# Fitting a nanobody to the surface of YafO

The site on YafO, an mRNA interferase from Gammaproteobacteria, posed a mixed chemical problem. Its strands and helices set charged side chains among hydrophobic ones, so a binder had to cover nonpolar surface while compensating any polar groups it stripped of water.

Target sequence: MEVKVFTSSLIRDTMPDSELANLVSEFREYKKSGNAPLLFGRDASYNRPDAVLKADMHHIHLRGNEKWTLKIVQFRRLSNLHLIYCRGFMNPNAYLLIAVIDRAHERARNINFMLDMAEIAENFRSKV

Starting nanobody: EVQLVESGGGVVQPGGSLRLSCAASGFPFGSIAMSWVRQAPGKGPEWVSSILGRQGTTLYADSVKGRFTISRDNSKNTLYLQMNSLRPEDTALYYCAKEGFLPTPKYDYSSQGTLVTVSS

Predicted complex (target, then binder):
Amino acid sequence: MEVKVFTSSLIRDTMPDSELANLVSEFREYKKSGNAPLLFGRDASYNRPDAVLKADMHHIHLRGNEKWTLKIVQFRRLSNLHLIYCRGFMNPNAYLLIAVIDRAHERARNINFMLDMAEIAENFRSKV
Amino acid sequence: EVQLVESGGGVVQPGGSLRLSCAASGFPFGSIAMSWVRQAPGKGPEWVSSILGRQGTTLYADSVKGRFTISRDNSKNTLYLQMNSLRPEDTALYYCAKEGFLPTPKYDYSSQGTLVTVSS
Repeated sequence: MEVKVFTSSLIRDTMPDSELANLVSEFREYKKSGNAPLLFGRDASYNRPDAVLKADMHHIHLRGNEKWTLKIVQFRRLSNLHLIYCRGFMNPNAYLLIAVIDRAHERARNINFMLDMAEIAENFRSKV
Repeated sequence: EVQLVESGGGVVQPGGSLRLSCAASGFPFGSIAMSWVRQAPGKGPEWVSSILGRQGTTLYADSVKGRFTISRDNSKNTLYLQMNSLRPEDTALYYCAKEGFLPTPKYDYSSQGTLVTVSS
């Protein structure tokens, strides 16, 4: 099944082009194969509030300055640098990369931030 | 048709202030994230600030935090950037941009931008 990866204007504006290209390539291969690269740690949904859950909001912990190795199971690879993404509504093999955020644990507790991120996701999901 | 028209640039001394405007049309303005991006001579584009959807969460580049304030007025379909304590390194052509996603063509819906020059 073909994996299609889209990027938001927000992620394109806030990341250098070369770093984003690498992230997209790693993400596409990860979703295609199921094999997490060294860059990717825990991959989980946001479960609250309901609007965020319904927007299919997910996050992947990115390695950044962490020292985990491929011997550590993906679920145990934790960081405070997260890739926020969602899937398409009509096409579940399409993905939108929304943003890479630092201080991710703190930001996830900010309901207005999360609702605004969910609105970016819903705009994508209403069309894809 | 999406149209974004920037204004409010000019020449100002270091420490001065300017307020940029971006008049928008052709999309649901108040629910779409908006950004300011700048490009200094000889440099690539640099993200400055974003204001997100209906909750209005604001984000700033470290280089402008505490000095710049992004805002919008949904009744006028206008995005603003209040720039205080301007420095020579803030000299750039400033563009506004709306949220979108690839594979739509990557382009700035503003064709002109507004020039800010900070010099003594």

All structures and binding outcomes here were estimated by computation, and none was measured. Numbering runs sequentially along each chain rather than by an antibody scheme. Each design was built on the running best, and its swaps were kept only if it ranked higher.

## 1. L52R and K98L

The binder's Leu52 rested against target Asp116, while its Lys98 grazed target Ser9. With L52R and K98L, computed binding went down. No reliable pose emerged, and the pair alone could not show which swap was responsible.

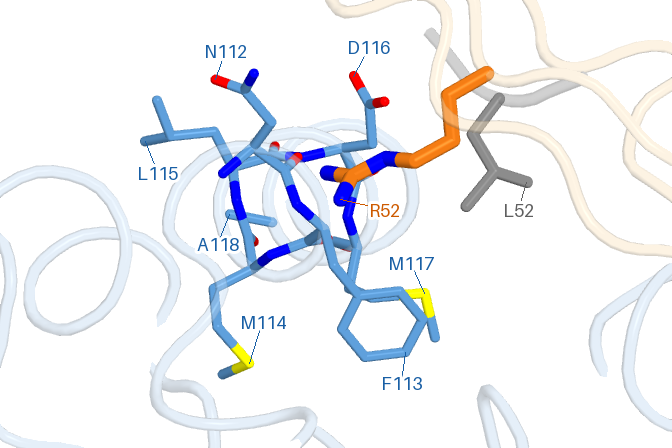
L52R overlaid on the earlier pose, with the old side chain gray, the new one orange, and target residues including Phe113 and Asp116 blue. Each close-up shows one of several predicted models, with close polar atoms joined by dashes; the description keeps to bonds found in a majority of the models.

## 2. R54Y and G100P

R54Y replaced an arginine salt-bridged to target Glu119, and G100P a glycine whose backbone hydrogen-bonded to target Ser9. The design was less likely to bind, by the model, and its placement was uncertain. Either swap could have hurt: tyrosine lacks the positive charge, while proline restricts the backbone and has no amide hydrogen to donate.

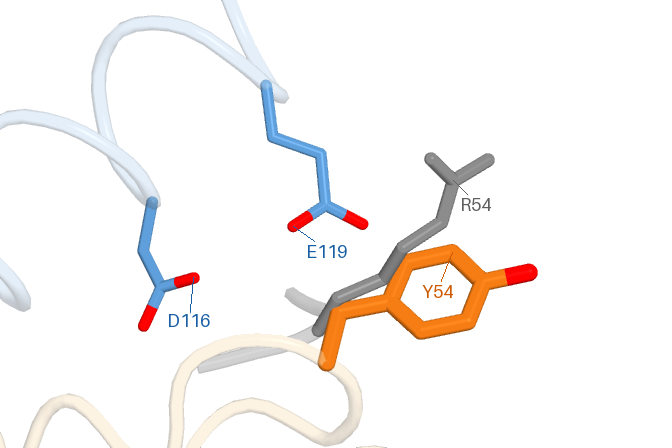
R54Y beside target Asp116 and Glu119.

## 3. L52R

L52R alone changed the leucine lying against target Asp116. It was predicted to diminish binding, so the start remained the running best. Arginine near aspartate looks attractive, but no dependable pose supported a salt bridge. Perhaps the space was too tight for the longer side chain.

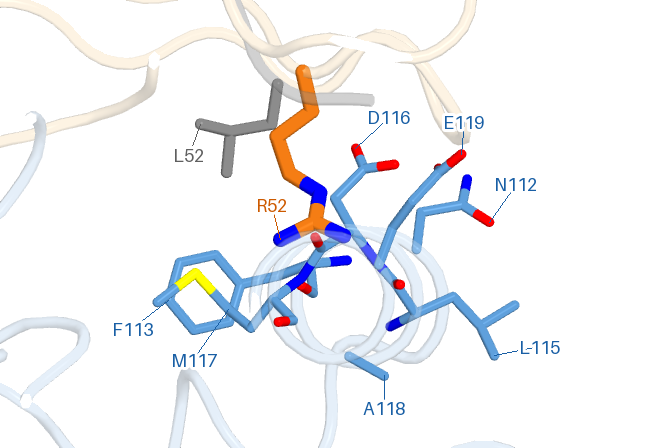
L52R superimposed on the earlier pose, near target Leu115, Asp116 and Glu119.

## 4. R54N and L102D

R54N changed the arginine paired with target Glu119. L102D changed a leucine that leaned on target Arg12 and bonded backbone to backbone with target Thr7. The result was expected to be a weaker binder and could not be docked with confidence. Losing the salt bridge or partly burying a carboxylate were both plausible costs.

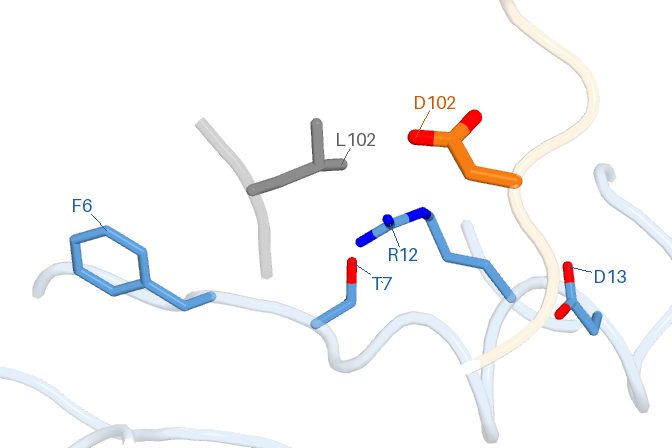
L102D laid onto the earlier pose, with target Phe6, Thr7, Arg12 and Asp13.

## 5. L102S

L102S put serine in place of that same leucine beside target Arg12. Computed binding went up sharply, and this became the running best. Ser102 kept the backbone bond to target Thr7 but gave up the Arg12 packing. The binder's Thr104 gained a backbone hydrogen bond to Thr7, and its Pro105 met target Ala21. The smaller side chain probably let the loop settle against the target.

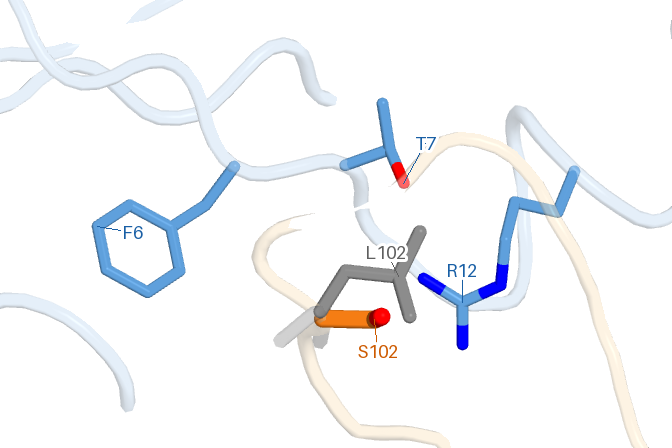
L102S with target Phe6, Thr7 and Arg12.

## 6. G100M and Y107S

The binder's Gly100 held target Ser9 through its backbone, and its Tyr107 lay against target Arg12. G100M and Y107S together were predicted to stabilize the complex and were carried forward. Met100 retained the Ser9 bonds and added a backbone bond to Arg12, which Ser107 only brushed. The binder's Thr57 also bonded to the backbone of target Asn112. Removing the ring may have freed Arg12 to approach the loop, though neither swap was isolated.

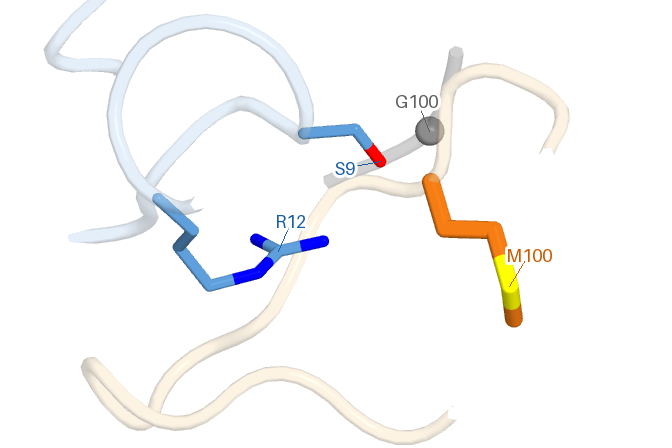
G100M next to target Ser9 and Arg12.

## 7. M100T and P103T

M100T replaced a methionine whose bonds to target Ser9 and Arg12 all came from its backbone, and P103T replaced a proline touching target Phe6. The pair was predicted to boost binding and became the running best. Thr100 added side-chain hydrogen bonds to Ser9 and Arg12, while Thr103 kept the Phe6 contact. The hydroxyl of Thr100 offered a likely explanation, but altered loop flexibility from P103T could also have contributed.

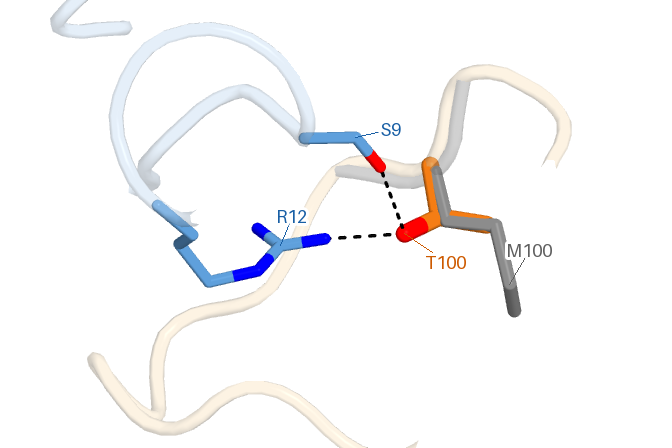
M100T with target Ser9 and Arg12.

## 8. Y109R

Y109R exchanged a tyrosine hydrogen-bonded to target Asp13. Computed binding hardly moved, and tyrosine stayed. Arg109 found no stable partner, and the binder's Ser107 lost its bond to the backbone of target Arg12, suggesting that these contacts contributed little overall.

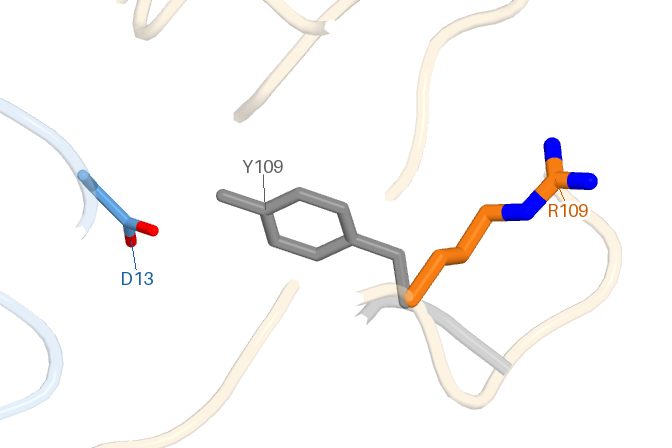
Y109R near target Asp13.

## 9. G53Y and Q55R

G53Y changed a glycine that skimmed target Asp116 and Glu119, and Q55R a glutamine nestled against target Asn112, Leu115 and Asp116. This design was expected to be a much weaker binder. Tyr53 gained contacts with Glu119, but Arg55 scarcely reached the helix. Binder Arg54 and Gly56 lost their backbone bonds to Asp116, as did binder Ser31 with target Asn123. The added bulk may have displaced the loop.

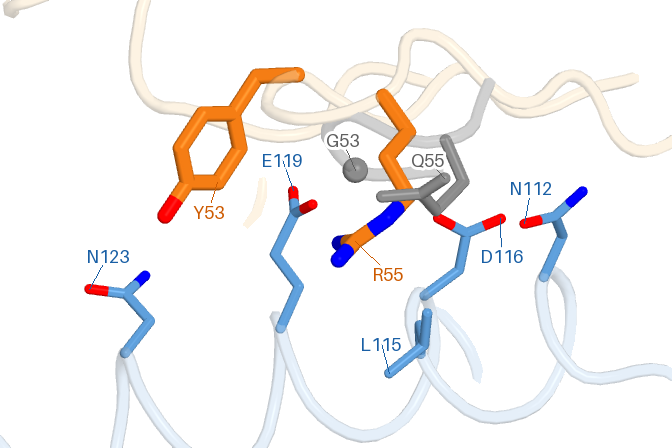
G53Y and Q55R along target Asn112, Leu115, Asp116, Glu119 and Asn123.

## 10. G56N

G56N added a side chain to a glycine whose backbone bonded to target Asp116. The model found the design about as likely to bind, so glycine was retained. Asn56 made the same bond, which apparently did not require glycine.

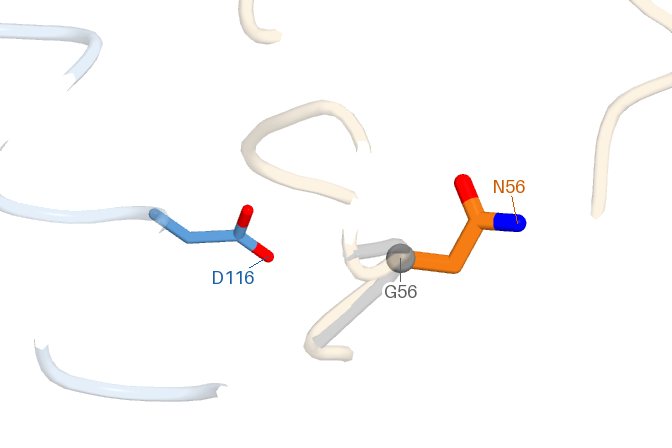
G56N beside target Asp116.

## 11. T104H and P105N

In the running best, Thr104 only lightly touched target Thr7 and Arg12, while Pro105 sat on target Leu20 and Ala21. T104H with P105N left computed binding essentially level, and neither was kept. Both new residues reproduced the old contacts, suggesting a tolerant stretch of loop.

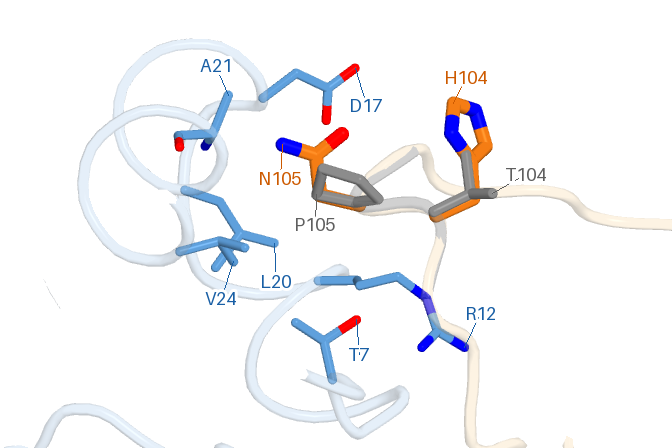
T104H and P105N among target residues including Thr7, Arg12, Leu20 and Ala21.

## 12. I32V and Q55G

I32V shortened an isoleucine in marginal contact with target Asn123, and Q55G removed the side chain lying on target Asn112, Leu115 and Asp116. Together they were predicted to destabilize the complex. Val32 remained marginal, whereas Gly55 made no lasting contact, and binder Arg54 and Gly56 lost their backbone bonds to Asp116. The binder's Lys98 also came near target Lys127, a possible repulsion. The lost contacts pointed mainly toward Q55G.

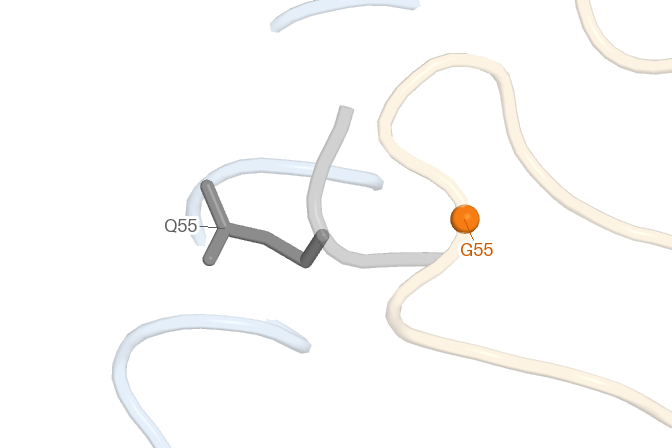
Q55G, with the old binder laid onto the new pose and no target residue near enough to draw.

## 13. E99A and S102E

E99A truncated a glutamate that contacted target Ser8 and Ser9 and bonded to the latter's backbone. S102E enlarged the serine paired with target Thr7. Computed binding fell steeply. Ala99 hardly reached Ser9, while Glu102 kept the Thr7 bonds and pressed against target Arg12. The binder's Thr100 lost part of its bonding to Ser9 and Arg12. Lost support at 99, renewed bulk at 102, or both may have unsettled the loop.

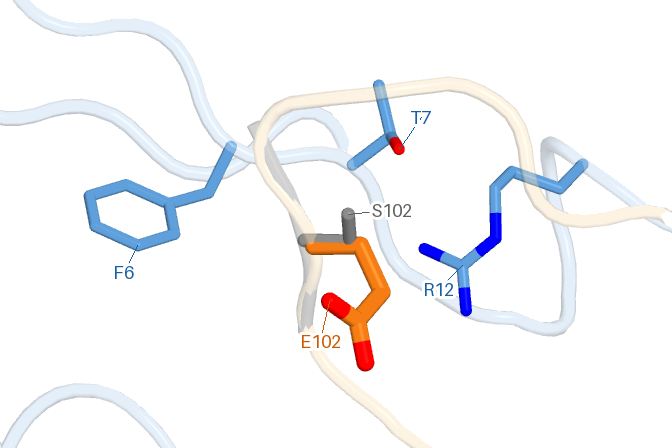
S102E with target Phe6, Thr7 and Arg12.

## 14. P105F

P105F put an aromatic ring where proline met target Leu20 and Ala21. It was predicted to leave binding about unchanged and was not adopted. Phe105 additionally reached target Val24, but binder Ser107 lost its bond to the backbone of target Arg12. The effects may have cancelled, or both may have been minor.

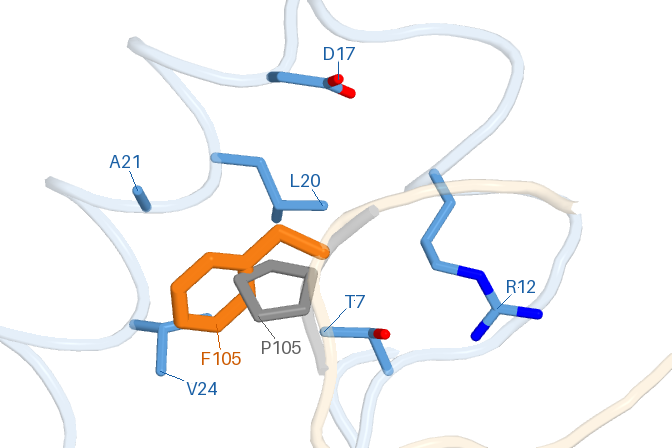
P105F near target residues including Leu20, Ala21 and Val24.

## 15. Q55G

Q55G by itself removed the glutamine resting on target Asn112, Leu115 and Asp116. By the model, the design was less likely to bind. Gly55 had no consistent partner, and the flanking binder backbone again released Asp116. Binder Arg54 switched its salt bridge from target Glu119 to Asp116, and new packing on target Leu115 and Ile120 did not compensate. Glutamine probably held this loop in register.

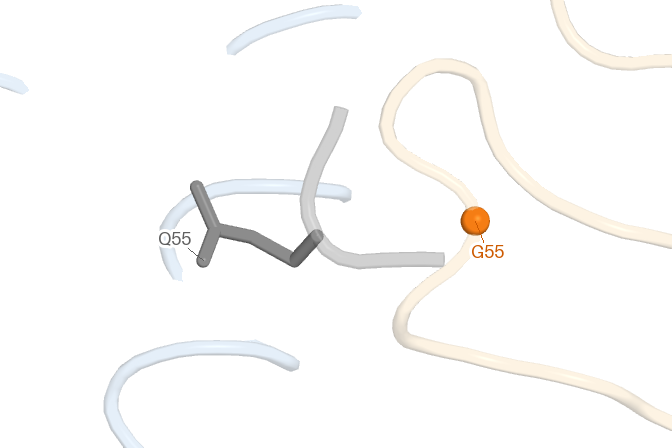
Q55G alone, with the old binder superimposed on the new pose and no target residue within drawing range.

## 16. F101Y and S102F

F101Y added a hydroxyl to a ring surrounded by target Ser8, Leu96, Ile120, Asn123 and Phe124, and S102F replaced the serine bonded to target Thr7. The pair was predicted to destabilize the complex severely, and no trustworthy pose remained. A hydroxyl in a largely nonpolar pocket or crowding at 102 could each have been responsible.

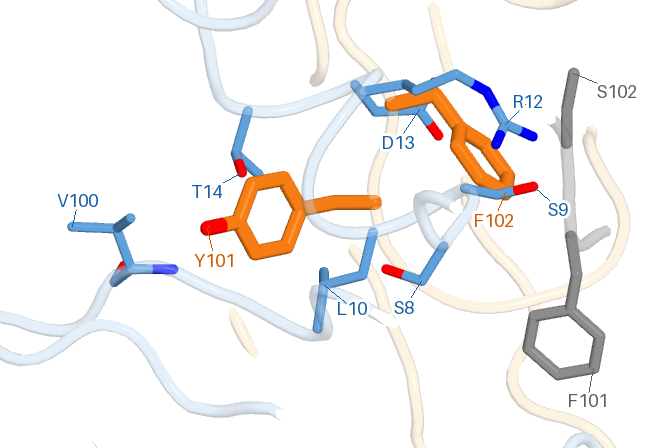
F101Y and S102F overlaid on the earlier pose, near target residues including Ser8, Ser9 and Arg12.

## What the predictions favored

Design 7 was the best overall and was expected to be a far stronger binder than the start, from which it differed by G100T, L102S, P103T and Y107S.

Final nanobody: EVQLVESGGGVVQPGGSLRLSCAASGFPFGSIAMSWVRQAPGKGPEWVSSILGRQGTTLYADSVKGRFTISRDNSKNTLYLQMNSLRPEDTALYYCAKETFSTTPKSDYSSQGTLVTVSS

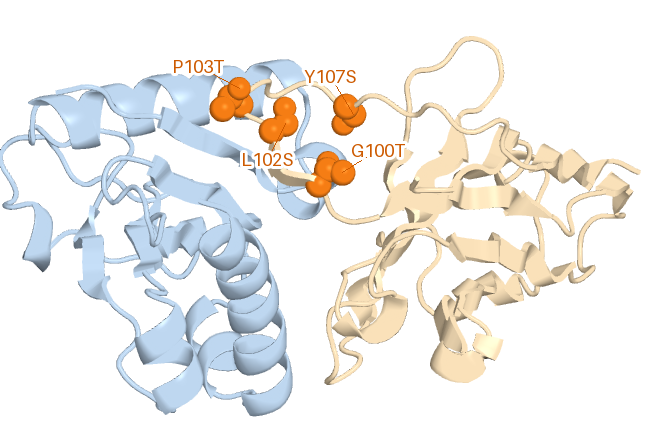
The final complex, with the target pale blue, the binder pale orange and side chains that differ from the start as orange spheres.

Two binder loops carried most of the modelled interface. Against target Phe6 to Arg12, the predictions favored a small serine at binder position 102, the only gain isolated by a single swap. They also favored designs with hydrogen-bonding Glu99 and Thr100, hydrophobic Phe101, and Thr103 and Ser107, although these binder positions were only ever changed alongside another.

Against the target helix bearing Asp116 and Glu119, the favored binder kept Leu52 and Gln55 for packing, a compact Gly53 and a positive Arg54, with its backbone bonded to Asp116. Binder positions 56, 104, 105 and 109 tolerated the swaps tried. The predictions argued against arginine at 52 and glycine at 55 and, less directly, against proline at 100, bulk at 53, and large or acidic side chains at 102. Overall, they favored side chains that let the loop backbones meet the target over those that merely offered an opposite charge.